# Mutating a minibinder against a Dictyostelium DUF2383 domain-containing protein

Target sequence: MLSSMVGSQKEFSNSLRELLELDYDAVEAYKTSIDRIRDPESKEMITGFMRDHENHIKELTDIFKKHNMDCPQGPTSKQWLTKGKVVLSNIIGDDGILSAMHSNEEETTKAYETLVNREDIWEDSEDFLRRGLEDEKRHKTGIEERRKVLKEKH

Starting binder, 68 residues: QNDRVSKRTIEELKELLENLKKEPDTERMIETLQKIIDIAEDPNYDEKSRKELYKLIYELIDLIEEYQ

Predicted complex (target, then binder):
Amino acid sequence: MLSSMVGSQKEFSNSLRELLELDYDAVEAYKTSIDRIRDPESKEMITGFMRDHENHIKELTDIFKKHNMDCPQGPTSKQWLTKGKVVLSNIIGDDGILSAMHSNEEETTKAYETLVNREDIWEDSEDFLRRGLEDEKRHKTGIEERRKVLKEKH
Amino acid sequence: QNDRVSKRTIEELKELLENLKKEPDTERMIETLQKIIDIAEDPNYDEKSRKELYKLIYELIDLIEEYQ
């Protein structure tokens, strides 16, 4: 929580709670995208990405449980902004939807990257955070590659 | 007609607009989204309108990303 001290980082646990909320936001955005996307190969790809975020939620929840700490059970209060990008992009079509999901993955990637580099990182979360960051990078690359394929079919 | 933004989607866009109005420093996003809604509701919607609509949508997504 940046607001508790000027120029200080939030406690690692609070930043980790925010990450868990972002994974919940991601699942909801992927559900919205899966319902709307027409290209079967894109749908299959993003369904797999949604499952990765679901696994992140489970692992994060287990980490908090081991620390005897409460954790979020749902999306942020601003998930409407994350979903809003998908709603806007659906007007364009499949490429638009993939563009919105790429944007959402940028936010999640930054969060994982920030946490994996924390000096006060919990030792039992480090391996997960590194694997999660690699998942997010793979999601972005997969979306980028699929968008190139869709544009070439035009 | 069959390329038009649906009434359901227009309602979702207006909901997004109302949420943006509650947040600080969203004036450019509000302006852009209002243009999107105006085009989507324009009875003279045509191919030029569609191209402008897509351009504005990509601009708004970029603005939202910068805001986040």
């Amino acid at each position: 929580m940046l607001s508790s001290m000027v120029g200080s980082q939030k406690e690692f646990s609070n930043s980790l709670r925010e990450l868990l909320e972002l994974d919940y936001d991601a699942v909801e955005a992927y559900k919205t995208s899966i319902d709307r996307i027409r290209d079967p190969e894109s749908k299959e790809m993003i369904t797999g990405f949604m499952r990765d975020h679901e696994n992140h939620i489970k692992e994060l929840t287990d980490i908090f449980k081991k620390h005897n700490m409460d954790c979020p059970q749902g999306p942020t209060s601003k998930q409407w902004l994350t979903k809003g990008k998908v709603v806007l992009s659906n007007i364009i079509g499949d490429d638009g939807i993939l563009s919105a999901m790429h944007s959402n993955e940028e936010e999640t990637t930054k969060a994982y990257e920030t946490l994996v580099n924390r000096e006060d990182i919990w030792e039992d979360s480090e391996d997960f955070l590194r694997r999660g960051l690699e998942d997010e990078k793979r999601h972005k690359t997969g979306i980028e590659e699929r968008r190139k394929v869709l544009k070439e079919k035009h | 007609q069959n390329d038009r933004v649906s009434k359901r989607t227009i309602e979702e866009l207006k909901e997004l607009l109302e949420n943006l109005k509650k947040e600080p420093d969203t004036e450019r996003m509000i302006e852009t989204l209002q243009k999107i809604i105006d085009i989507a509701e324009d009875p003279n919607y045509d191919e030029k309108s569609r191209k402008e609509l897509y351009k504005l949508i990509y601009e708004l997504i970029d603005l939202i990303e910068e805001y986040q």

All structures and effects described here come from computation, not experiment.

## p.Glu12Arg, p.Tyr58Phe and p.Gln68Arg

Relative to the starting binder, our first working design, p.Glu12Arg, p.Tyr58Phe and p.Gln68Arg greatly weaken the predicted association. In binder helix 1, Arg12 loses glutamate's salt bridge to target Arg36. In helix 3, Phe58 lacks the hydroxyl that bonded to target Asp95. Terminal Arg68 forms a salt bridge with target Glu107 but surrenders glutamine's hydrogen bonds and its packing on target Leu81.

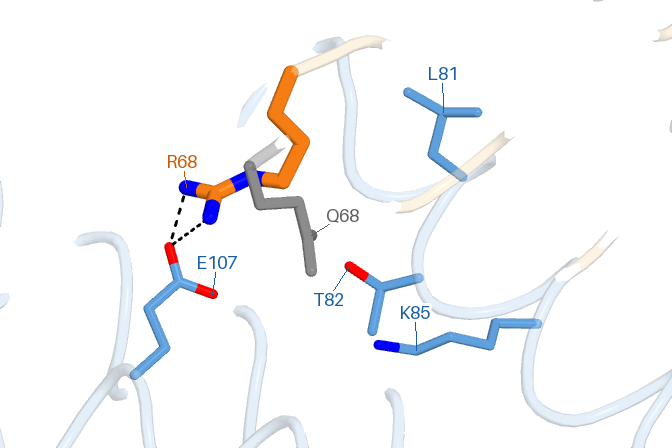
Binder mutation p.Gln68Arg, with the old side chain gray, the new one orange, and target Leu81, Thr82, Lys85 and Glu107 blue. The close-ups each come from a single predicted structure, whose polar contacts are dashed; the text follows the consensus of the predictions, so the two can differ.

## p.Glu12Lys, p.Leu53Ile and p.Gln68Thr

The predicted effect of p.Glu12Lys, p.Leu53Ile and p.Gln68Thr on binding is strongly detrimental. Lys12 puts a positive charge beside target Arg36, plausibly turning attraction into repulsion. Ile53 loses hold of target Ile91, and the short Thr68 only grazes target Leu81.

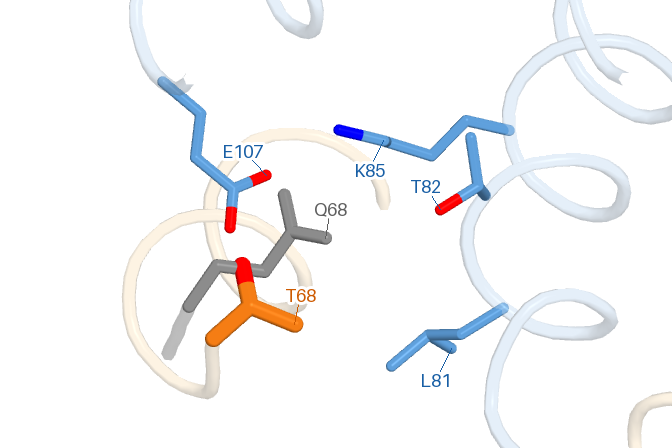
p.Gln68Thr beside target Leu81, Thr82, Lys85 and Glu107.

## p.Leu16Phe, p.Leu60Glu and p.Tyr67Phe

The mutant carrying p.Leu16Phe, p.Leu60Glu and p.Tyr67Phe is predicted to have reduced affinity. Phe16 keeps leucine's contacts with target Trp80, Gly84 and Leu88 and adds Leu81, which Phe67 also still touches. Glu60 sets a carboxylate against target Leu88, and the cost of shielding that charge from water may contribute to the loss.

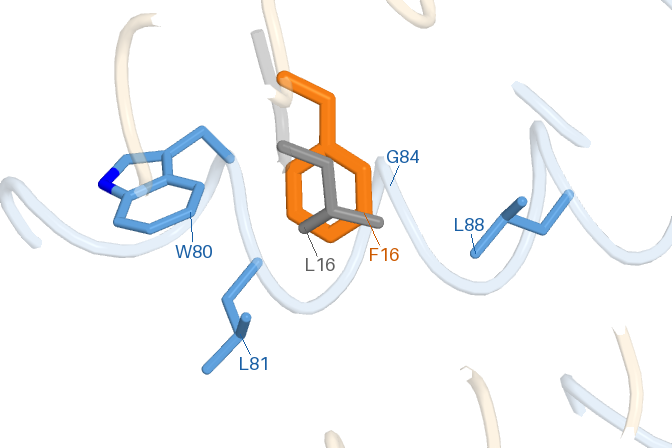
p.Leu16Phe with target Trp80, Leu81, Gly84 and Leu88.

## p.Leu60Ala, p.Ile64Tyr and p.Gln68Asn

Together, p.Leu60Ala, p.Ile64Tyr and p.Gln68Asn are highly unfavorable for modelled binding. Ala60 offers target Leu88 less nonpolar surface, and Asn68 loses the hydrogen bonds to target Lys85 and Glu107. Tyr64 spreads beyond target Leu81 and Lys85 to Trp80, Gly84 and Leu88. Binder Leu16, Leu53 and Tyr54 all lose contacts, suggesting that the ring disturbs the wider fit.

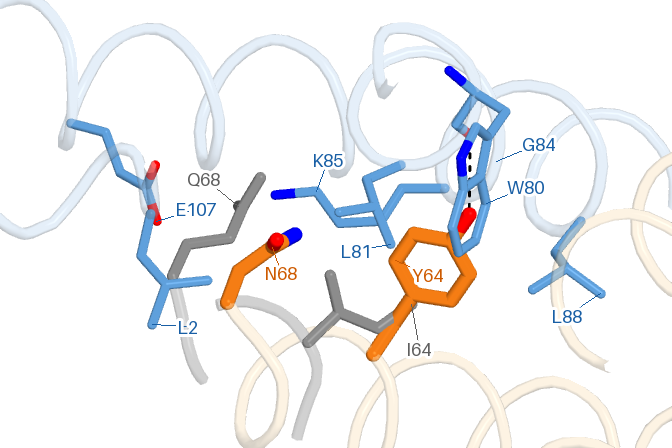
p.Ile64Tyr and p.Gln68Asn near target Trp80, Leu81, Lys85, Leu88 and Glu107.

## p.Leu16Trp and p.Ile61Tyr

The pair p.Leu16Trp and p.Ile61Tyr renders the binder less potent in the predictions. Trp16 adds a hydrogen bond to the backbone of target Trp80, while Tyr61 bonds to target Ser89 and reaches Leu88. However, binder Glu23 loses its salt bridge to target Lys78, and Tyr54 leaves target Ile91. Accommodating two large rings may cost more than their new bonds repay.

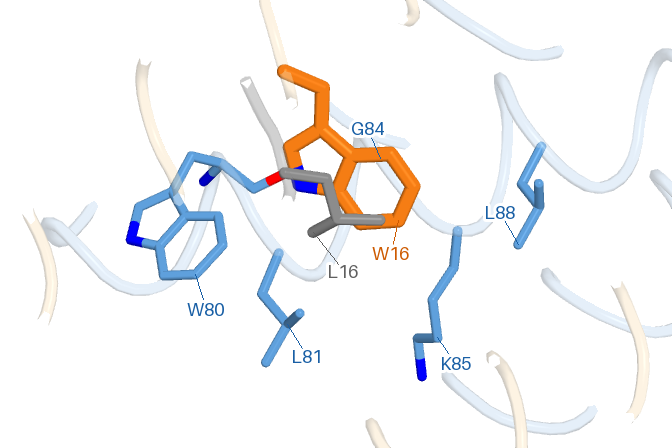
p.Leu16Trp with target Trp80, Leu81, Gly84, Lys85 and Leu88.

## p.Asp46Thr, p.Tyr54Ile and p.Ile57Val

It would seem that p.Asp46Thr, p.Tyr54Ile and p.Ile57Val leave predicted affinity higher, and this mutant becomes the working design. Loop residue 46 has no lasting target contact before or after. In helix 3, Ile54 and Val57 still meet target Ile91 and Ile92, with Val57 also retaining Leu88. These smaller side chains may let the helix settle better: binder Arg50 now bonds to the backbone of target Ile91, and Glu65 pairs with target Lys85.

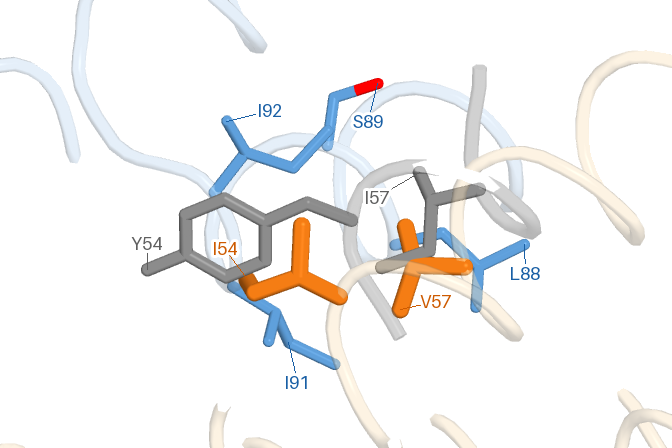
p.Ile57Val and p.Tyr54Ile facing target Leu88, Ser89, Ile91 and Ile92.

## p.Leu53Phe, p.Ile64Phe and p.Glu65Ile

Relative to the new working design, p.Leu53Phe, p.Ile64Phe and p.Glu65Ile weaken the computed association. Phe53 stays on target Ile91, and Phe64 spreads as tyrosine did. Nonpolar Ile65 can maintain neither the salt bridge to target Lys85 nor the hydrogen bond to target Ser103. Binder Arg50 also loses its backbone bond.

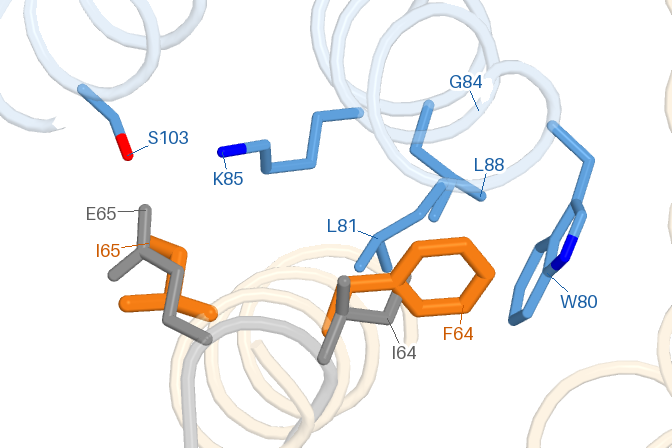
p.Ile64Phe and p.Glu65Ile near target Trp80, Leu81, Lys85, Leu88 and Ser103.

## p.Val5Ala, p.Leu60Gly and p.Ile64Phe

The effect of p.Val5Ala, p.Leu60Gly and p.Ile64Phe on modelled binding is detrimental. Ala5, near the amino terminus, still touches target Ile91. Gly60 nearly abandons target Leu88, and glycine also tends to destabilize helices. Phe64 reaches Leu88 while binder Leu16 loses it, so the ring probably makes a poor substitute for the aliphatic packing.

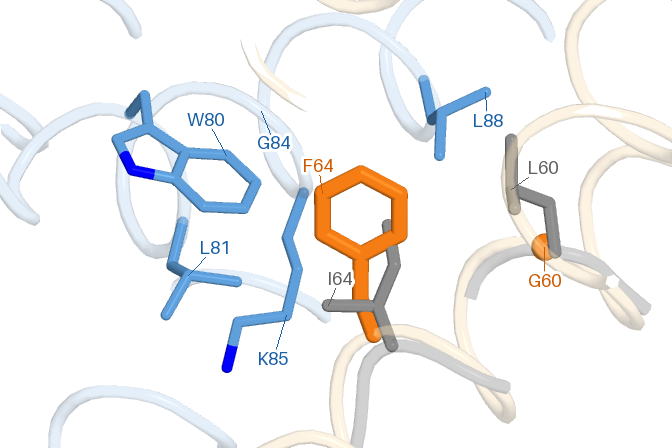
p.Ile64Phe and p.Leu60Gly with target Trp80, Leu81, Gly84, Lys85 and Leu88.

## p.Leu20Ile, p.Arg50Phe and p.Ile64Asp

Prediction classes the combination of p.Leu20Ile, p.Arg50Phe and p.Ile64Asp as strongly affinity-reducing. No reliable bound arrangement emerges, so only the old contacts can guide us. Leu20 lay against target Trp80, Arg50 donated a hydrogen bond that phenylalanine cannot, and Ile64 covered target Leu81, an unlikely partner for charged aspartate.

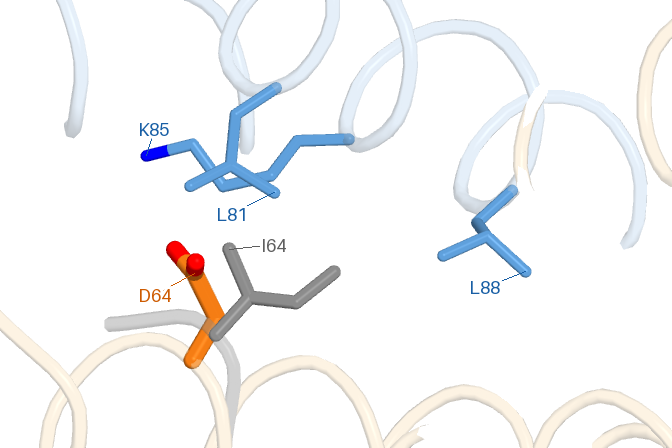
p.Ile64Asp, superimposed on the earlier design's pose, near target Leu81, Lys85 and Leu88.

## p.Leu13Met, p.Leu20Tyr and p.Arg50Glu

In combination, p.Leu13Met, p.Leu20Tyr and p.Arg50Glu are unfavorable for predicted binding. Met13 extends from target Leu88 to Ile91, and Tyr20 adds a hydrogen bond to the backbone of target Trp80. Glu50, however, loses arginine's bond to target Ile91, and binder Ile54 leaves that residue too. These losses may outweigh the gains along helix 1.

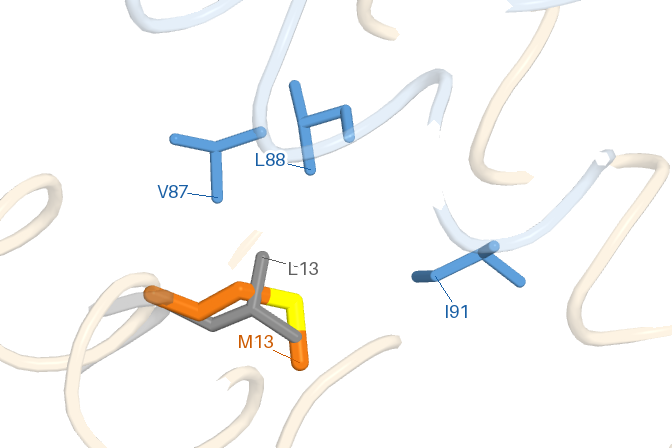
p.Leu13Met with target Val87, Leu88 and Ile91.

## p.Arg50Ser, p.Leu53Tyr and p.Gln68Tyr

The mutations p.Arg50Ser, p.Leu53Tyr and p.Gln68Tyr render the binder much less potent in the model. Ser50 is apparently too short to reach the target backbone. Tyr53 stays on target Ile91, but binder Val5 and Ile54 lose it. Tyr68 exchanges a hydrogen bond to target Lys85 for one to Thr82 and adds contact with target Met1.

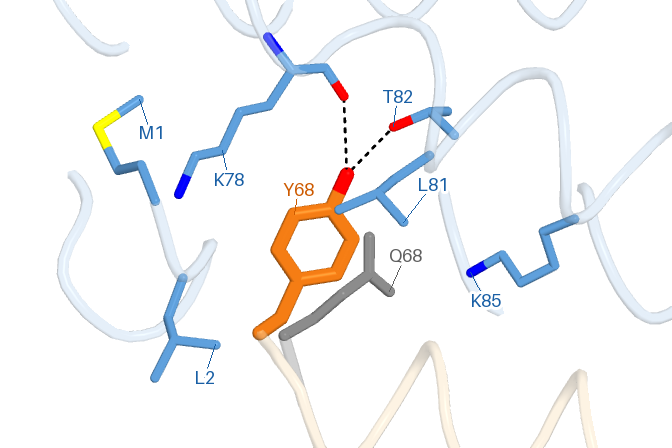
p.Gln68Tyr among target Met1, Leu81, Thr82 and Lys85.

## p.Glu15Val, p.Thr46Asp and p.Asp62Lys

It would seem that p.Glu15Val, p.Thr46Asp and p.Asp62Lys leave computed affinity about where it was, so the working design stands. None of these positions holds a persistent target contact, although binder Glu65 loses its salt bridge. Restoring Asp46 at no evident cost suggests that the earlier gain came mainly from positions 54 and 57.

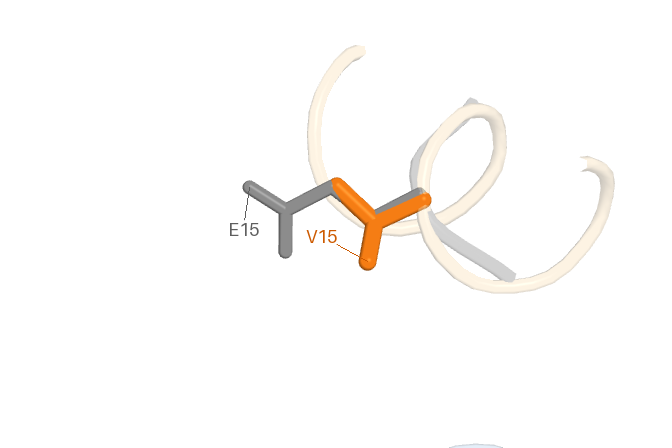
p.Glu15Val, with no target residue near enough to draw.

## p.Leu16Met, p.Leu60Ile and p.Asp62Ala

Relative to the working design, p.Leu16Met, p.Leu60Ile and p.Asp62Ala strengthen the predicted association, and all are carried forward. Met16 keeps target Trp80, Gly84 and Leu88, Ile60 keeps Leu88, and Ala62 stays clear of the interface. Binder Leu13 gains target Val87, while Ile54 loses its target contacts. Flexible methionine may fit where rigid rings did not, but the contacts do not reveal which mutation helps.

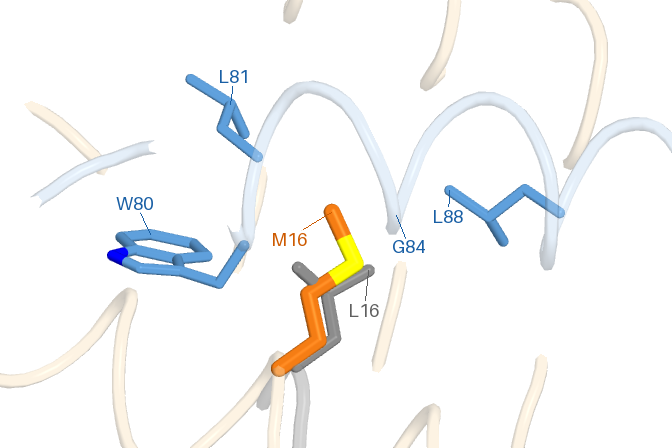
p.Leu16Met against target Trp80, Leu81, Gly84 and Leu88.

## p.Leu13Ile, p.Asn19Trp and p.Gln68Asn

The predicted effect of p.Leu13Ile, p.Asn19Trp and p.Gln68Asn on binding is roughly neutral, and none is kept. Trp19 extends from target Trp80 to Ser77, Lys78 and Leu81, bonding to the Ser77 backbone. In exchange, binder Leu20 and Glu23 lose their contacts there. Ile13 gives up target Val87, and Asn68 loses the bond to target Lys85. Gains and losses appear to cancel.

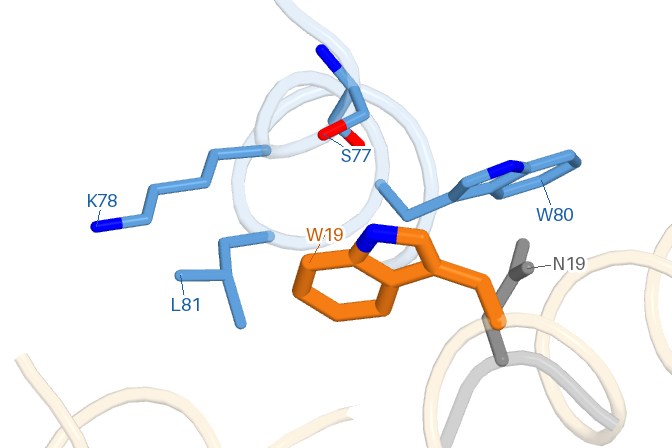
p.Asn19Trp with target Ser77, Lys78, Trp80 and Leu81.

## p.Asp3Gln, p.Leu20Asp and p.Val57Leu

The mutant with p.Asp3Gln, p.Leu20Asp and p.Val57Leu is predicted to have sharply reduced affinity and yields no trustworthy complex. Asp3 had no stable target contact, making the other mutations likelier causes. Asp20 would place a charge against target Trp80, and Leu57 may crowd the space valine fills beside target Leu88, Ile91 and Ile92.

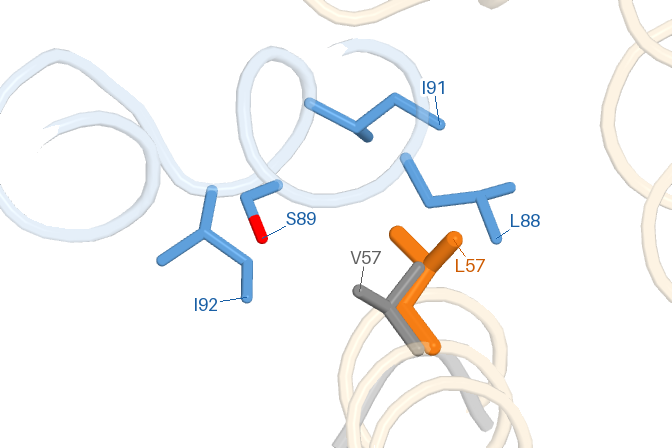
p.Val57Leu with target Leu88, Ser89, Ile91 and Ile92.

## p.Arg50Met and p.Ile60Trp

The pair p.Arg50Met and p.Ile60Trp is very unfavorable for computed binding. Met50 is long but cannot donate arginine's hydrogen bond to target Ile91. Trp60 covers target Lys85 as well as Leu88, while neighboring binder Ile61 loses both, suggesting that the ring displaces existing packing.

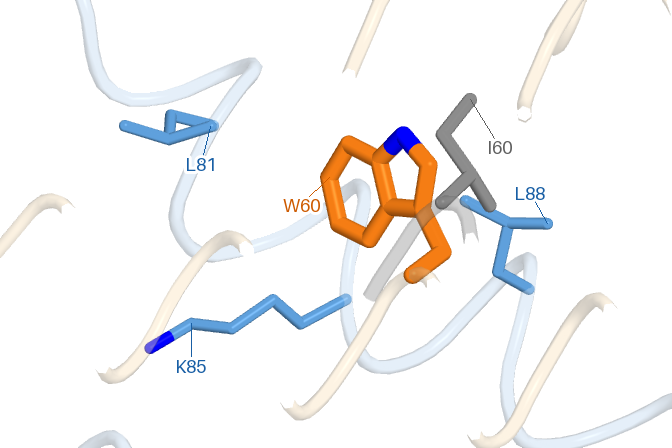
p.Ile60Trp beside target Leu81, Lys85 and Leu88.

## p.Lys48Ala and p.Ile61Val

Together, p.Lys48Ala and p.Ile61Val render the binder more potent in the predictions, and both are retained. Position 48 has no steady target partner in either form. Val61 keeps target Lys85 but releases Leu88. Relieved crowding or alanine's preference for helices could help, but the contacts alone do not explain the gain.

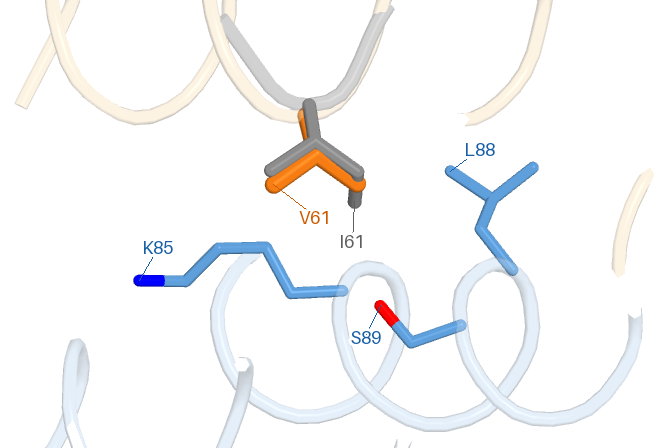
p.Ile61Val with target Lys85, Leu88 and Ser89.

## The resulting design

The best design combines p.Leu16Met, p.Asp46Thr, p.Lys48Ala, p.Tyr54Ile, p.Ile57Val, p.Leu60Ile, p.Ile61Val and p.Asp62Ala. Its interface is confidently modelled, and its predicted binding is far better than the starting binder's.

Final sequence: QNDRVSKRTIEELKEMLENLKKEPDTERMIETLQKIIDIAEDPNYTEASRKELIKLVYEIVALIEEYQ

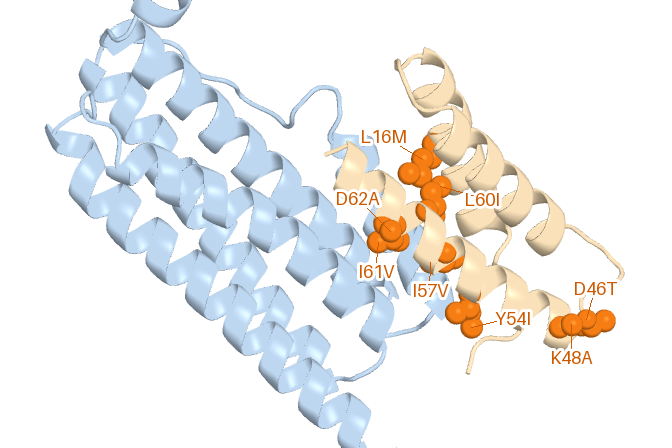
The final complex, with the target pale blue, the binder pale orange and side chains that differ from the start as orange spheres.

## What the predictions favor

The target offers a largely nonpolar helical surface running from Trp80 to Ile92, and the predictions favor covering it with modest aliphatic side chains. Binder Met16 and Leu20 meet target Trp80, while Leu13, Met16, Val57 and Ile60 surround target Leu88. Binder Leu53 and Val57 cover target Ile91, and Val61 and Ile64 lie along target Lys85. Binder Tyr58 and Tyr67 add aromatic packing on target Ile92 and Leu81, respectively.

Around this core, the models favor keeping polar partners: binder Glu12 for target Arg36, Glu23 for Lys78, Glu65 for Ser103, and Arg50 for the Ile91 backbone. Every mutant replacing Glu12 or Arg50 fares worse.

The predictions discourage positive charge at binder position 12, acids at 20, 60 or 64, alanine or glycine at 60, and aromatic rings at 16, 53, 60, 61 or 64. Because the mutations come in groups, these preferences remain inferences. Overall, small adjustments in nonpolar shape fare better than bulky additions that reach more of the target while disrupting neighboring contacts.